# Reading a nanobody interface on a PepSY domain

The nanobody covers a stretch of β-sheet, with neighbouring helices and loops, on a PepSY domain-containing protein from Alphaproteobacteria. This surface mixes hydrophobic and charged side chains and runs into an acidic tail.

Target sequence: MVTAEPSRGPVFIAGDQPVTEDQLRQKLQSDGWSNVQIVRDGRYLEAIGSKSGQTTKVSVDAQTGRLRSADDDDED

Starting nanobody: EVQLVESGGGLVKPGGSLRLSCAASGFTIRTYTMAWFRQAPGKEREFVSAIFRGGSTLSADSVKGRFTISRDNAKNSLYLQMNSLRAEDTAVYYCAAVREGGEEQPFGYWGQGTLVTVSS

Co-folded model of the target and the binder:
């Protein structure tokens, strides 16, 4: 039973859940990222790497495969 | 105006320790991913360590076990404890921030850097 609303971001990794670090790394590499480092932070996978010469971050909800919601009203 | 101001750099001998601080103003760090990067002369800027909103941390292999990132949301400050320093750690260290969110986002806030020199 889900007591909190799941992430509402667009699907980033389709297929079986939960998403693994290996799946995310492969997706980012195919999207042109290099030097990717990933850690799980709760239900989210947080990745930092380089894309197009920019140091870049992405967050993925591992249970849904969707990008983490950018919510202005985030709880503390 | 958003600012990140690093401090705590200096000259230290191999095996020594330093603690870097980064004071943030113009935004609250609580909902940001905060990170340290470094750039040695003639080299590309490289990732050192990051701390995410949930408190999890990520560190480059070259510094794992020696460097510890932390933050104090009440003081709006980020820290890097550097132990067992080596000559290869010599670099300008930068504090950086990116708003928490899911879309690919470049780190948008950067400090001016603080120099760490590890030499005999």
């Amino acid at each position: 039973m889900v007591t909190a609303e799941p992430s509402r971001g667009p699907v980033f990794i389709a297929g079986d859940q939960p998403v693994t670090e290996d799946q995310l790394r492969q997706k980012l590499q195919s999207d042109g990222w290099s030097n990717v480092q990933i850690v799980r932070d709760g239900r989210y996978l947080e990745a930092i790497g380089s894309k197009s010469g920019q140091t870049t971050k992405v967050s993925v909800d591992a249970q849904t495969g969707r990008l983490r919601s950018a919510d202005d009203d985030d709880e503390d | 105006e958003v600012q990140l101001v690093e401090s705590g750099g200096g000259l230290v001998k191999p095996g020594g320790s330093l603690r870097l601080s980064c004071a943030a103003s113009g935004f609250t760090i609580r909902t940001y991913t905060m990170a340290w990067f470094r750039q040695a002369p003639g080299k590309e800027r490289e990732f050192v360590s990051a701390i995410f909103r949930g408190g999890s941390t990520l560190s480059a292999d070259s510094v794992k076990g020696r460097f510890t990132i932390s933050r104090d949301n009440a003081k709006n400050s980020l820290y890097l404890q550097m132990n067992s320093l080596r000559a290869e750690d010599t670099a300008v260290y930068y504090c950086a921030a990116v708003r928490e969110g899911g879309e690919e986002q470049p780190f948008g806030y950067w400090g001016q850097g603080t120099l760490v020199t590890v030499s005999s």

All structures and binding effects here are computed, not measured. Each variant is compared with the template, the best design so far. Numbering is sequential along each chain and follows no antibody scheme, and mutations are always in the binder.

## 1. R53S+F107H

R53 in CDR2 forms a salt bridge with target D74, while F107 in CDR3 rests on target I48 and T55. What happens with serine and histidine there?

The variant scores below the template. Neither new residue holds a steady contact and the binder shifts, plausibly because a charge pair and hydrophobic packing vanish together.

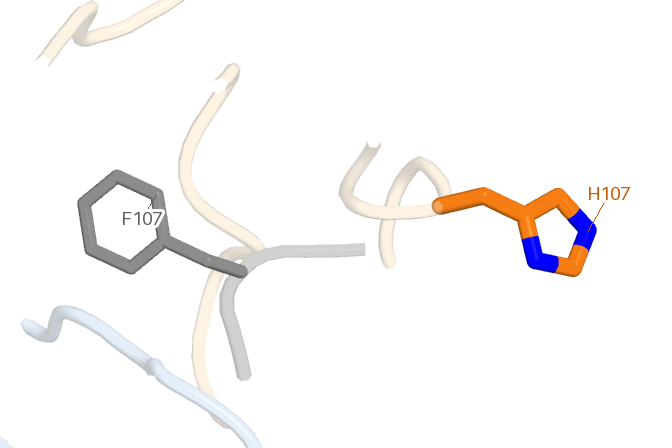
F107H, with the old binder laid onto the new pose and no target residue near enough to draw; close-ups show old side chains in gray, new ones in orange and target residues in blue. Only one of the repeated predictions is pictured each time, with dashes for its possible hydrogen bonds; a bond that most other predictions lack is treated as absent in the text.

## 2. L58Y+E104W

L58 in CDR2 lies along target Q37, I38 and V39; E104 in CDR3 pairs with target K51. How do aromatic replacements fare?

They score below the template. Y58 hydrogen-bonds to target Q37 but leaves I38, and W104 touches target W33, T56 and V58. The rings may not repay the lost salt bridge.

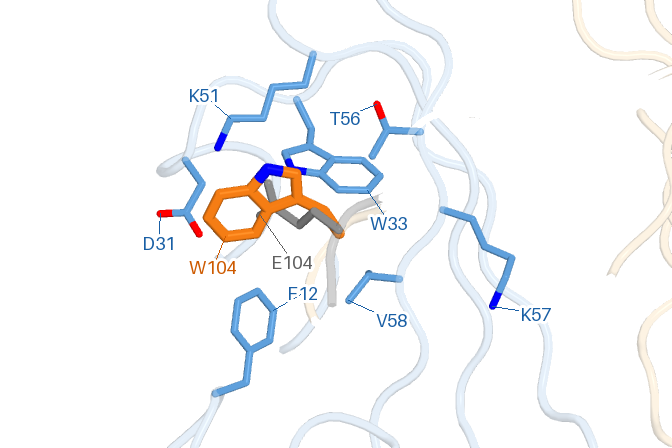
E104W near target W33, K51, T56 and V58.

## 3. F52W+P106Q

F52 in CDR2 covers target V39, E46, I48 and K57, and P106 in CDR3 meets target Q54. What do tryptophan and glutamine change?

This variant scores about level with the template, which stays. Q106 still meets target Q54. W52 gains a hydrogen bond to target E46 but leaves K57, so gains and losses may cancel.

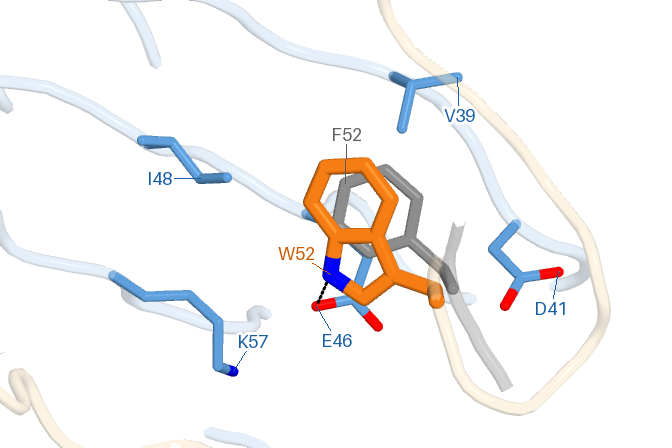
F52W among target V39, E46, I48 and K57.

## 4. G54N+S56K

In CDR2, the G54 backbone and S56 both hydrogen-bond to target D41. What follows from larger side chains?

The pair scores below the template, and the binder cannot be placed reliably. Lysine might seem suited to aspartate, but this turn may need small residues.

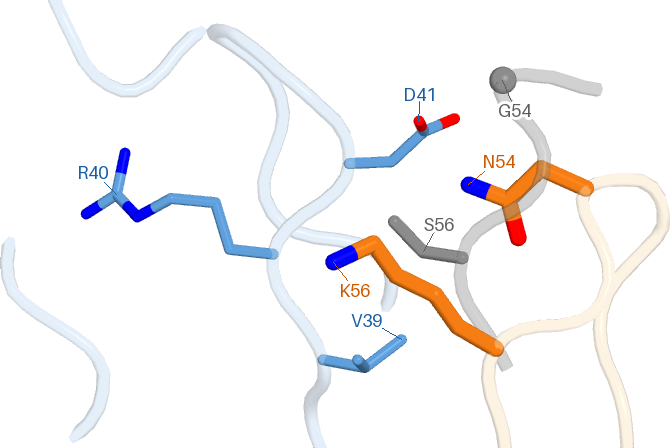
G54N+S56K beside target V39, R40 and D41.

## 5. E100D+E103Y+Q105V

In CDR3, E100 bridges target K57 and R68, E103 touches target L67, and Q105 pairs backbones with target K57. Where does changing all three lead?

The variant scores above the template and replaces it. D100 keeps both salt bridges, and V105 the backbone bond. Y103 settles against target F12, W33, V58 and L67, hydrogen-bonding to D31 and W33. Tyrosine plausibly suits this hydrophobic patch with a polar rim, though its contribution is not isolated.

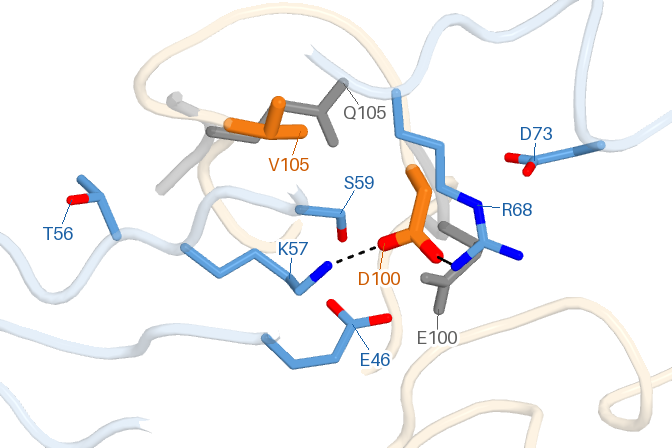
E100D+Q105V near target E46, K57 and R68.

## 6. R53Y+E104Y

R53 now pairs with target D73, and E104 with target K51. What if both become tyrosine?

The result scores below the template. Y53 only grazes target R68, while Y104 spreads over target W33, K51, T56 and V58. Losing the salt bridges probably outweighs the added packing.

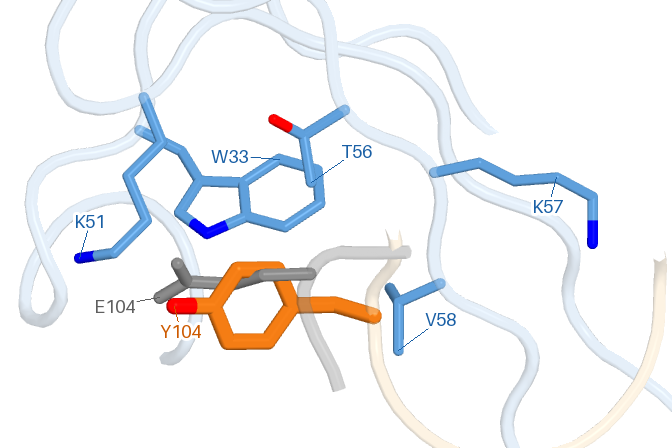
E104Y against target W33, K51, T56 and V58.

## 7. S56G+D100E+E104N

S56 hydrogen-bonds to target R40 and D41, D100 bridges target K57 and R68, and E104 pairs with target K51. How do these modest substitutions compare?

Together they score below the template. E100 keeps its bridges, but G56 retains only a backbone bond to target D41, and N104 trades its salt bridge for a hydrogen bond to target T56. The missing hydroxyl and charge are likely costs.

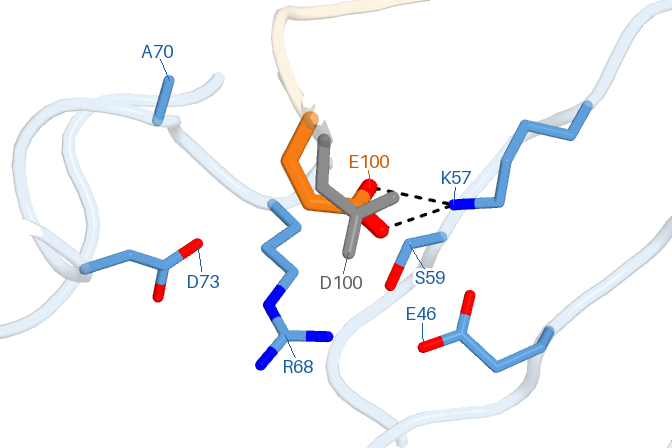
D100E near target E46, K57 and R68.

## 8. S59Y+D100E+V105Q

Binder S59 in CDR2 brushes target Q37, while D100 and the V105 backbone both engage target K57. What comes of adding tyrosine and restoring two starting residues?

This combination scores below the template. Y59 remains peripheral and Q105 keeps the backbone bond. E100 holds its salt bridges but stops packing against target R68, hinting that the shorter aspartate fits better.

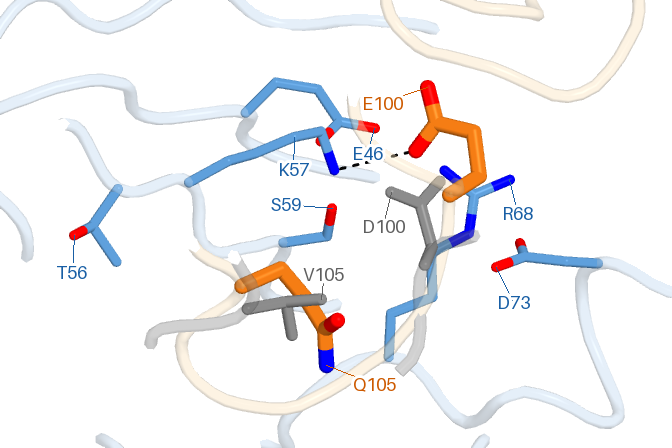
D100E+V105Q near target T56, K57 and R68.

## 9. S59N+G101I

Binder S59 skims target Q37, and G101 in CDR3 skims target R68, S69 and A70. Does extra bulk matter here?

The variant scores roughly even with the template and is not kept. I101 leans on target S69 and A70, while N59 adds little. The new packing may be offset by binder L58 leaving target I38.

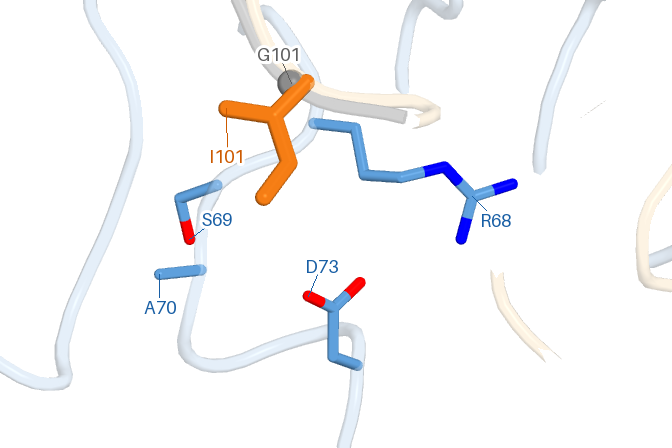
G101I beside target R68, S69 and A70.

## 10. L58K+V105Y

L58 lies on target Q37, I38 and V39, and V105 pairs backbones with target K57. What do lysine and tyrosine do?

They score far below the template, with no dependable pose to inspect. A charge on hydrophobic sheet could be costly, as could a bulky ring beside the paired backbones.

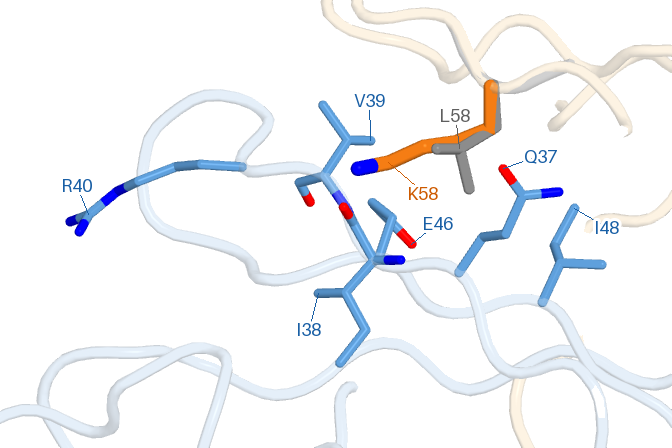
L58K laid onto the earlier pose, near target Q37, I38, V39 and I48.

## 11. G54R+G101K

The G54 backbone bonds to target D41, and G101 lightly touches target R68, S69 and A70. How do positive charges fare on this acidic protein?

The variant scores below the template. K101 reaches target D73, but R54 loses the backbone bond and sits near target R68. Local repulsion may matter more than overall charge.

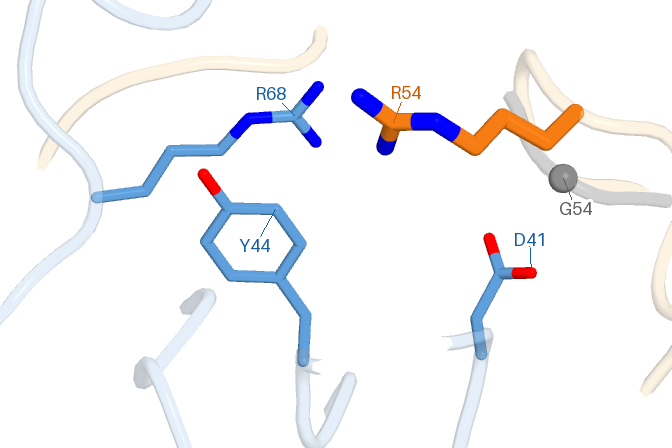
G54R near target D41, Y44 and R68.

## 12. F52N+G101N

F52 covers target V39, D41, E46, I48 and K57, whereas G101 makes only glancing contact. What happens with asparagine at both?

The two designs score about alike, so the template stays. N52 has no lasting contact, and N101 just reaches target D73. The binder shifts, and new framework contacts, F37 with target I48 and F47 with target Q37, may compensate.

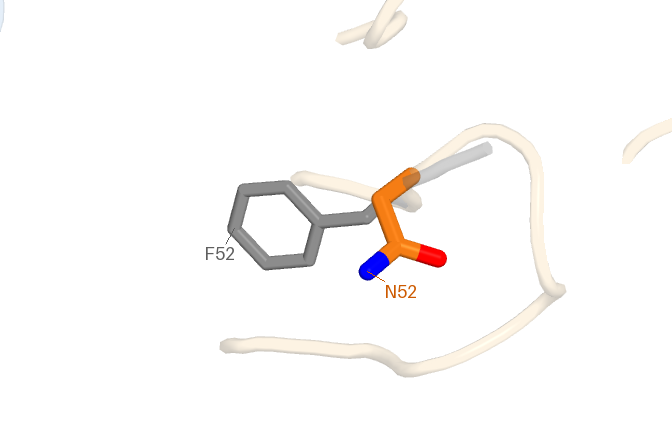
F52N, with the old binder laid onto the new pose and no target residue near enough to draw.

## 13. L58I+V105Q

L58 rests on target Q37, I38 and V39, and V105 bonds to the backbone of target K57. What do isoleucine and glutamine bring?

Scoring above the template, this variant takes its place. I58 keeps leucine's contacts and adds target I48, while Q105 preserves the backbone bond. Isoleucine's branching may fit the sheet better, though neither mutation is tested alone.

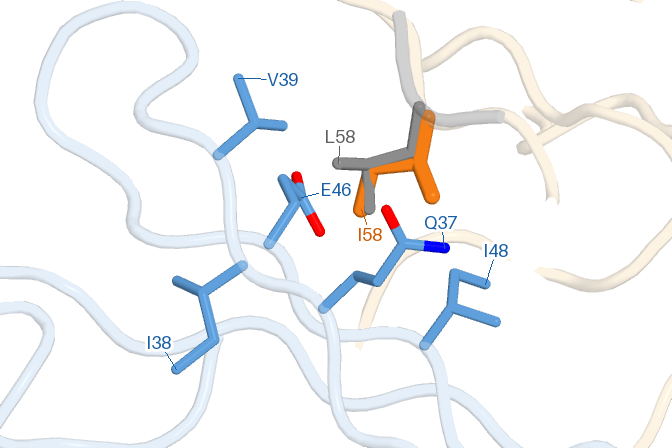
L58I against target Q37, I38, V39 and I48.

## 14. S59Y+G101T

The backbone of binder S59 now bonds to target Q37, and G101 grazes the region around target S69. How do tyrosine and threonine compare?

They score below the template. T101 meets target S69 and A70, but Y59 loses its bond and neighbouring I58 leaves target I38 and I48. That loosening is a likely cause.

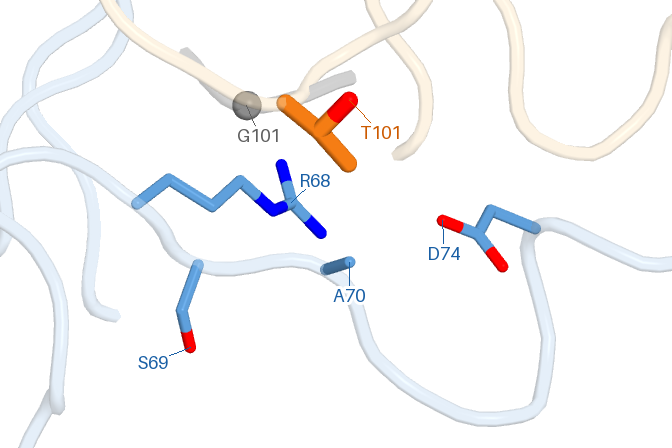
G101T beside target R68, S69 and A70.

## 15. T31R+P106T

T31 in CDR1 scarcely reaches target E75, and P106 now only skims target Q54, T55 and T56. What is the effect of arginine and threonine?

The pair scores above the template and is carried forward. R31 lies against target D73 and forms a salt bridge with D74, while T106 meets target Q54. A long, positive side chain plausibly complements the acidic tail, although either mutation may contribute.

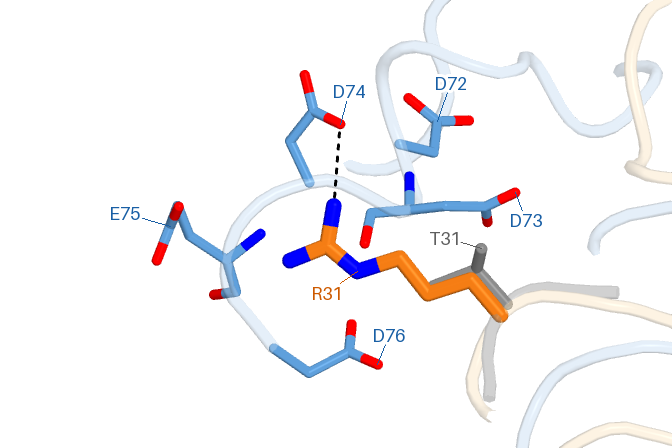
T31R near target D73, D74 and E75.

## 16. D100S+F107S

D100 bridges target K57 and R68 and hydrogen-bonds to target S59; F107 now just brushes target T55. What if both become serine?

The variant scores far below the template and has no trustworthy pose. Removing the acid between two basic residues is a likely cause, and the lost ring may also have supported CDR3.

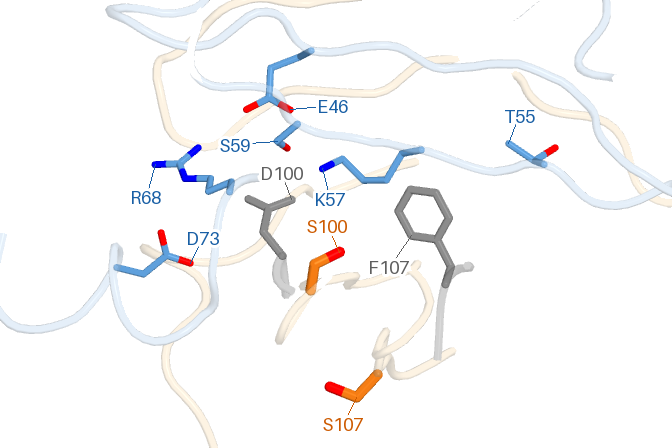
D100S+F107S laid onto the earlier pose, near target T55, K57 and R68.

## 17. S56N+G102R+Y103L

S56 bonds to target R40 and D41, G102 pairs backbones with target R68, and Y103 bonds to target D31 and W33. How does the interface respond to replacing them?

This variant scores far below the template. N56 loses the hydrogen bonds to target D41, R102 loses the backbone pairing, and L103 moves to target P10 and L67. Several anchors probably weaken at once.

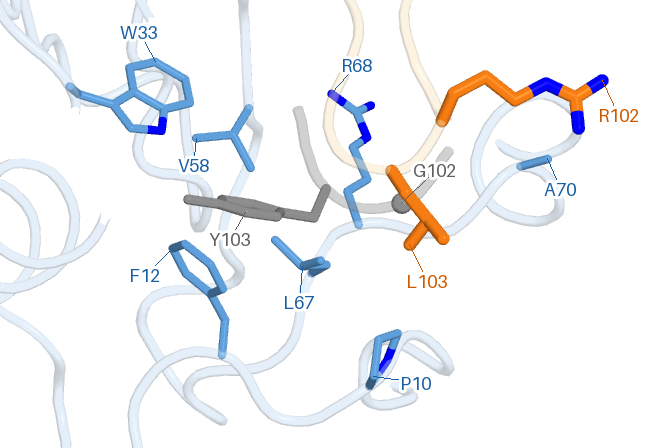
G102R+Y103L near target P10, W33, L67 and R68.

## What this target wants

The best design is variant 15, which carries T31R+L58I+E100D+E103Y+P106T. It scores far above the start, with a confidently predicted interface.

Final nanobody: EVQLVESGGGLVKPGGSLRLSCAASGFTIRRYTMAWFRQAPGKEREFVSAIFRGGSTISADSVKGRFTISRDNAKNSLYLQMNSLRAEDTAVYYCAAVRDGGYEQTFGYWGQGTLVTVSS

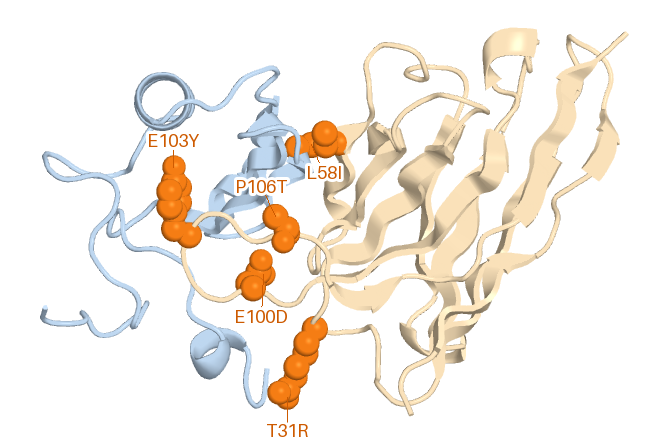
The final complex, with the target pale blue, the binder pale orange and side chains that differ from the start as orange spheres.

In CDR3, the predictions favor aspartate at 100 between target K57 and R68, tyrosine at 103 on the patch around target W33, and glutamate at 104 facing target K51. Binder G102 and Q105 supply backbone pairing. Elsewhere they favor arginines at 31 and 53 toward the acidic tail, small G54 and S56 beside target D41, and isoleucine at 58 on the sheet.

Binder positions 52, 101 and 106 appear more tolerant. Since mutations always come in groups, each preference is an inference. The predictions argue against trading salt bridges for bulk, crowding the CDR2 turn, or placing lysine at binder position 58 or tyrosine at 59.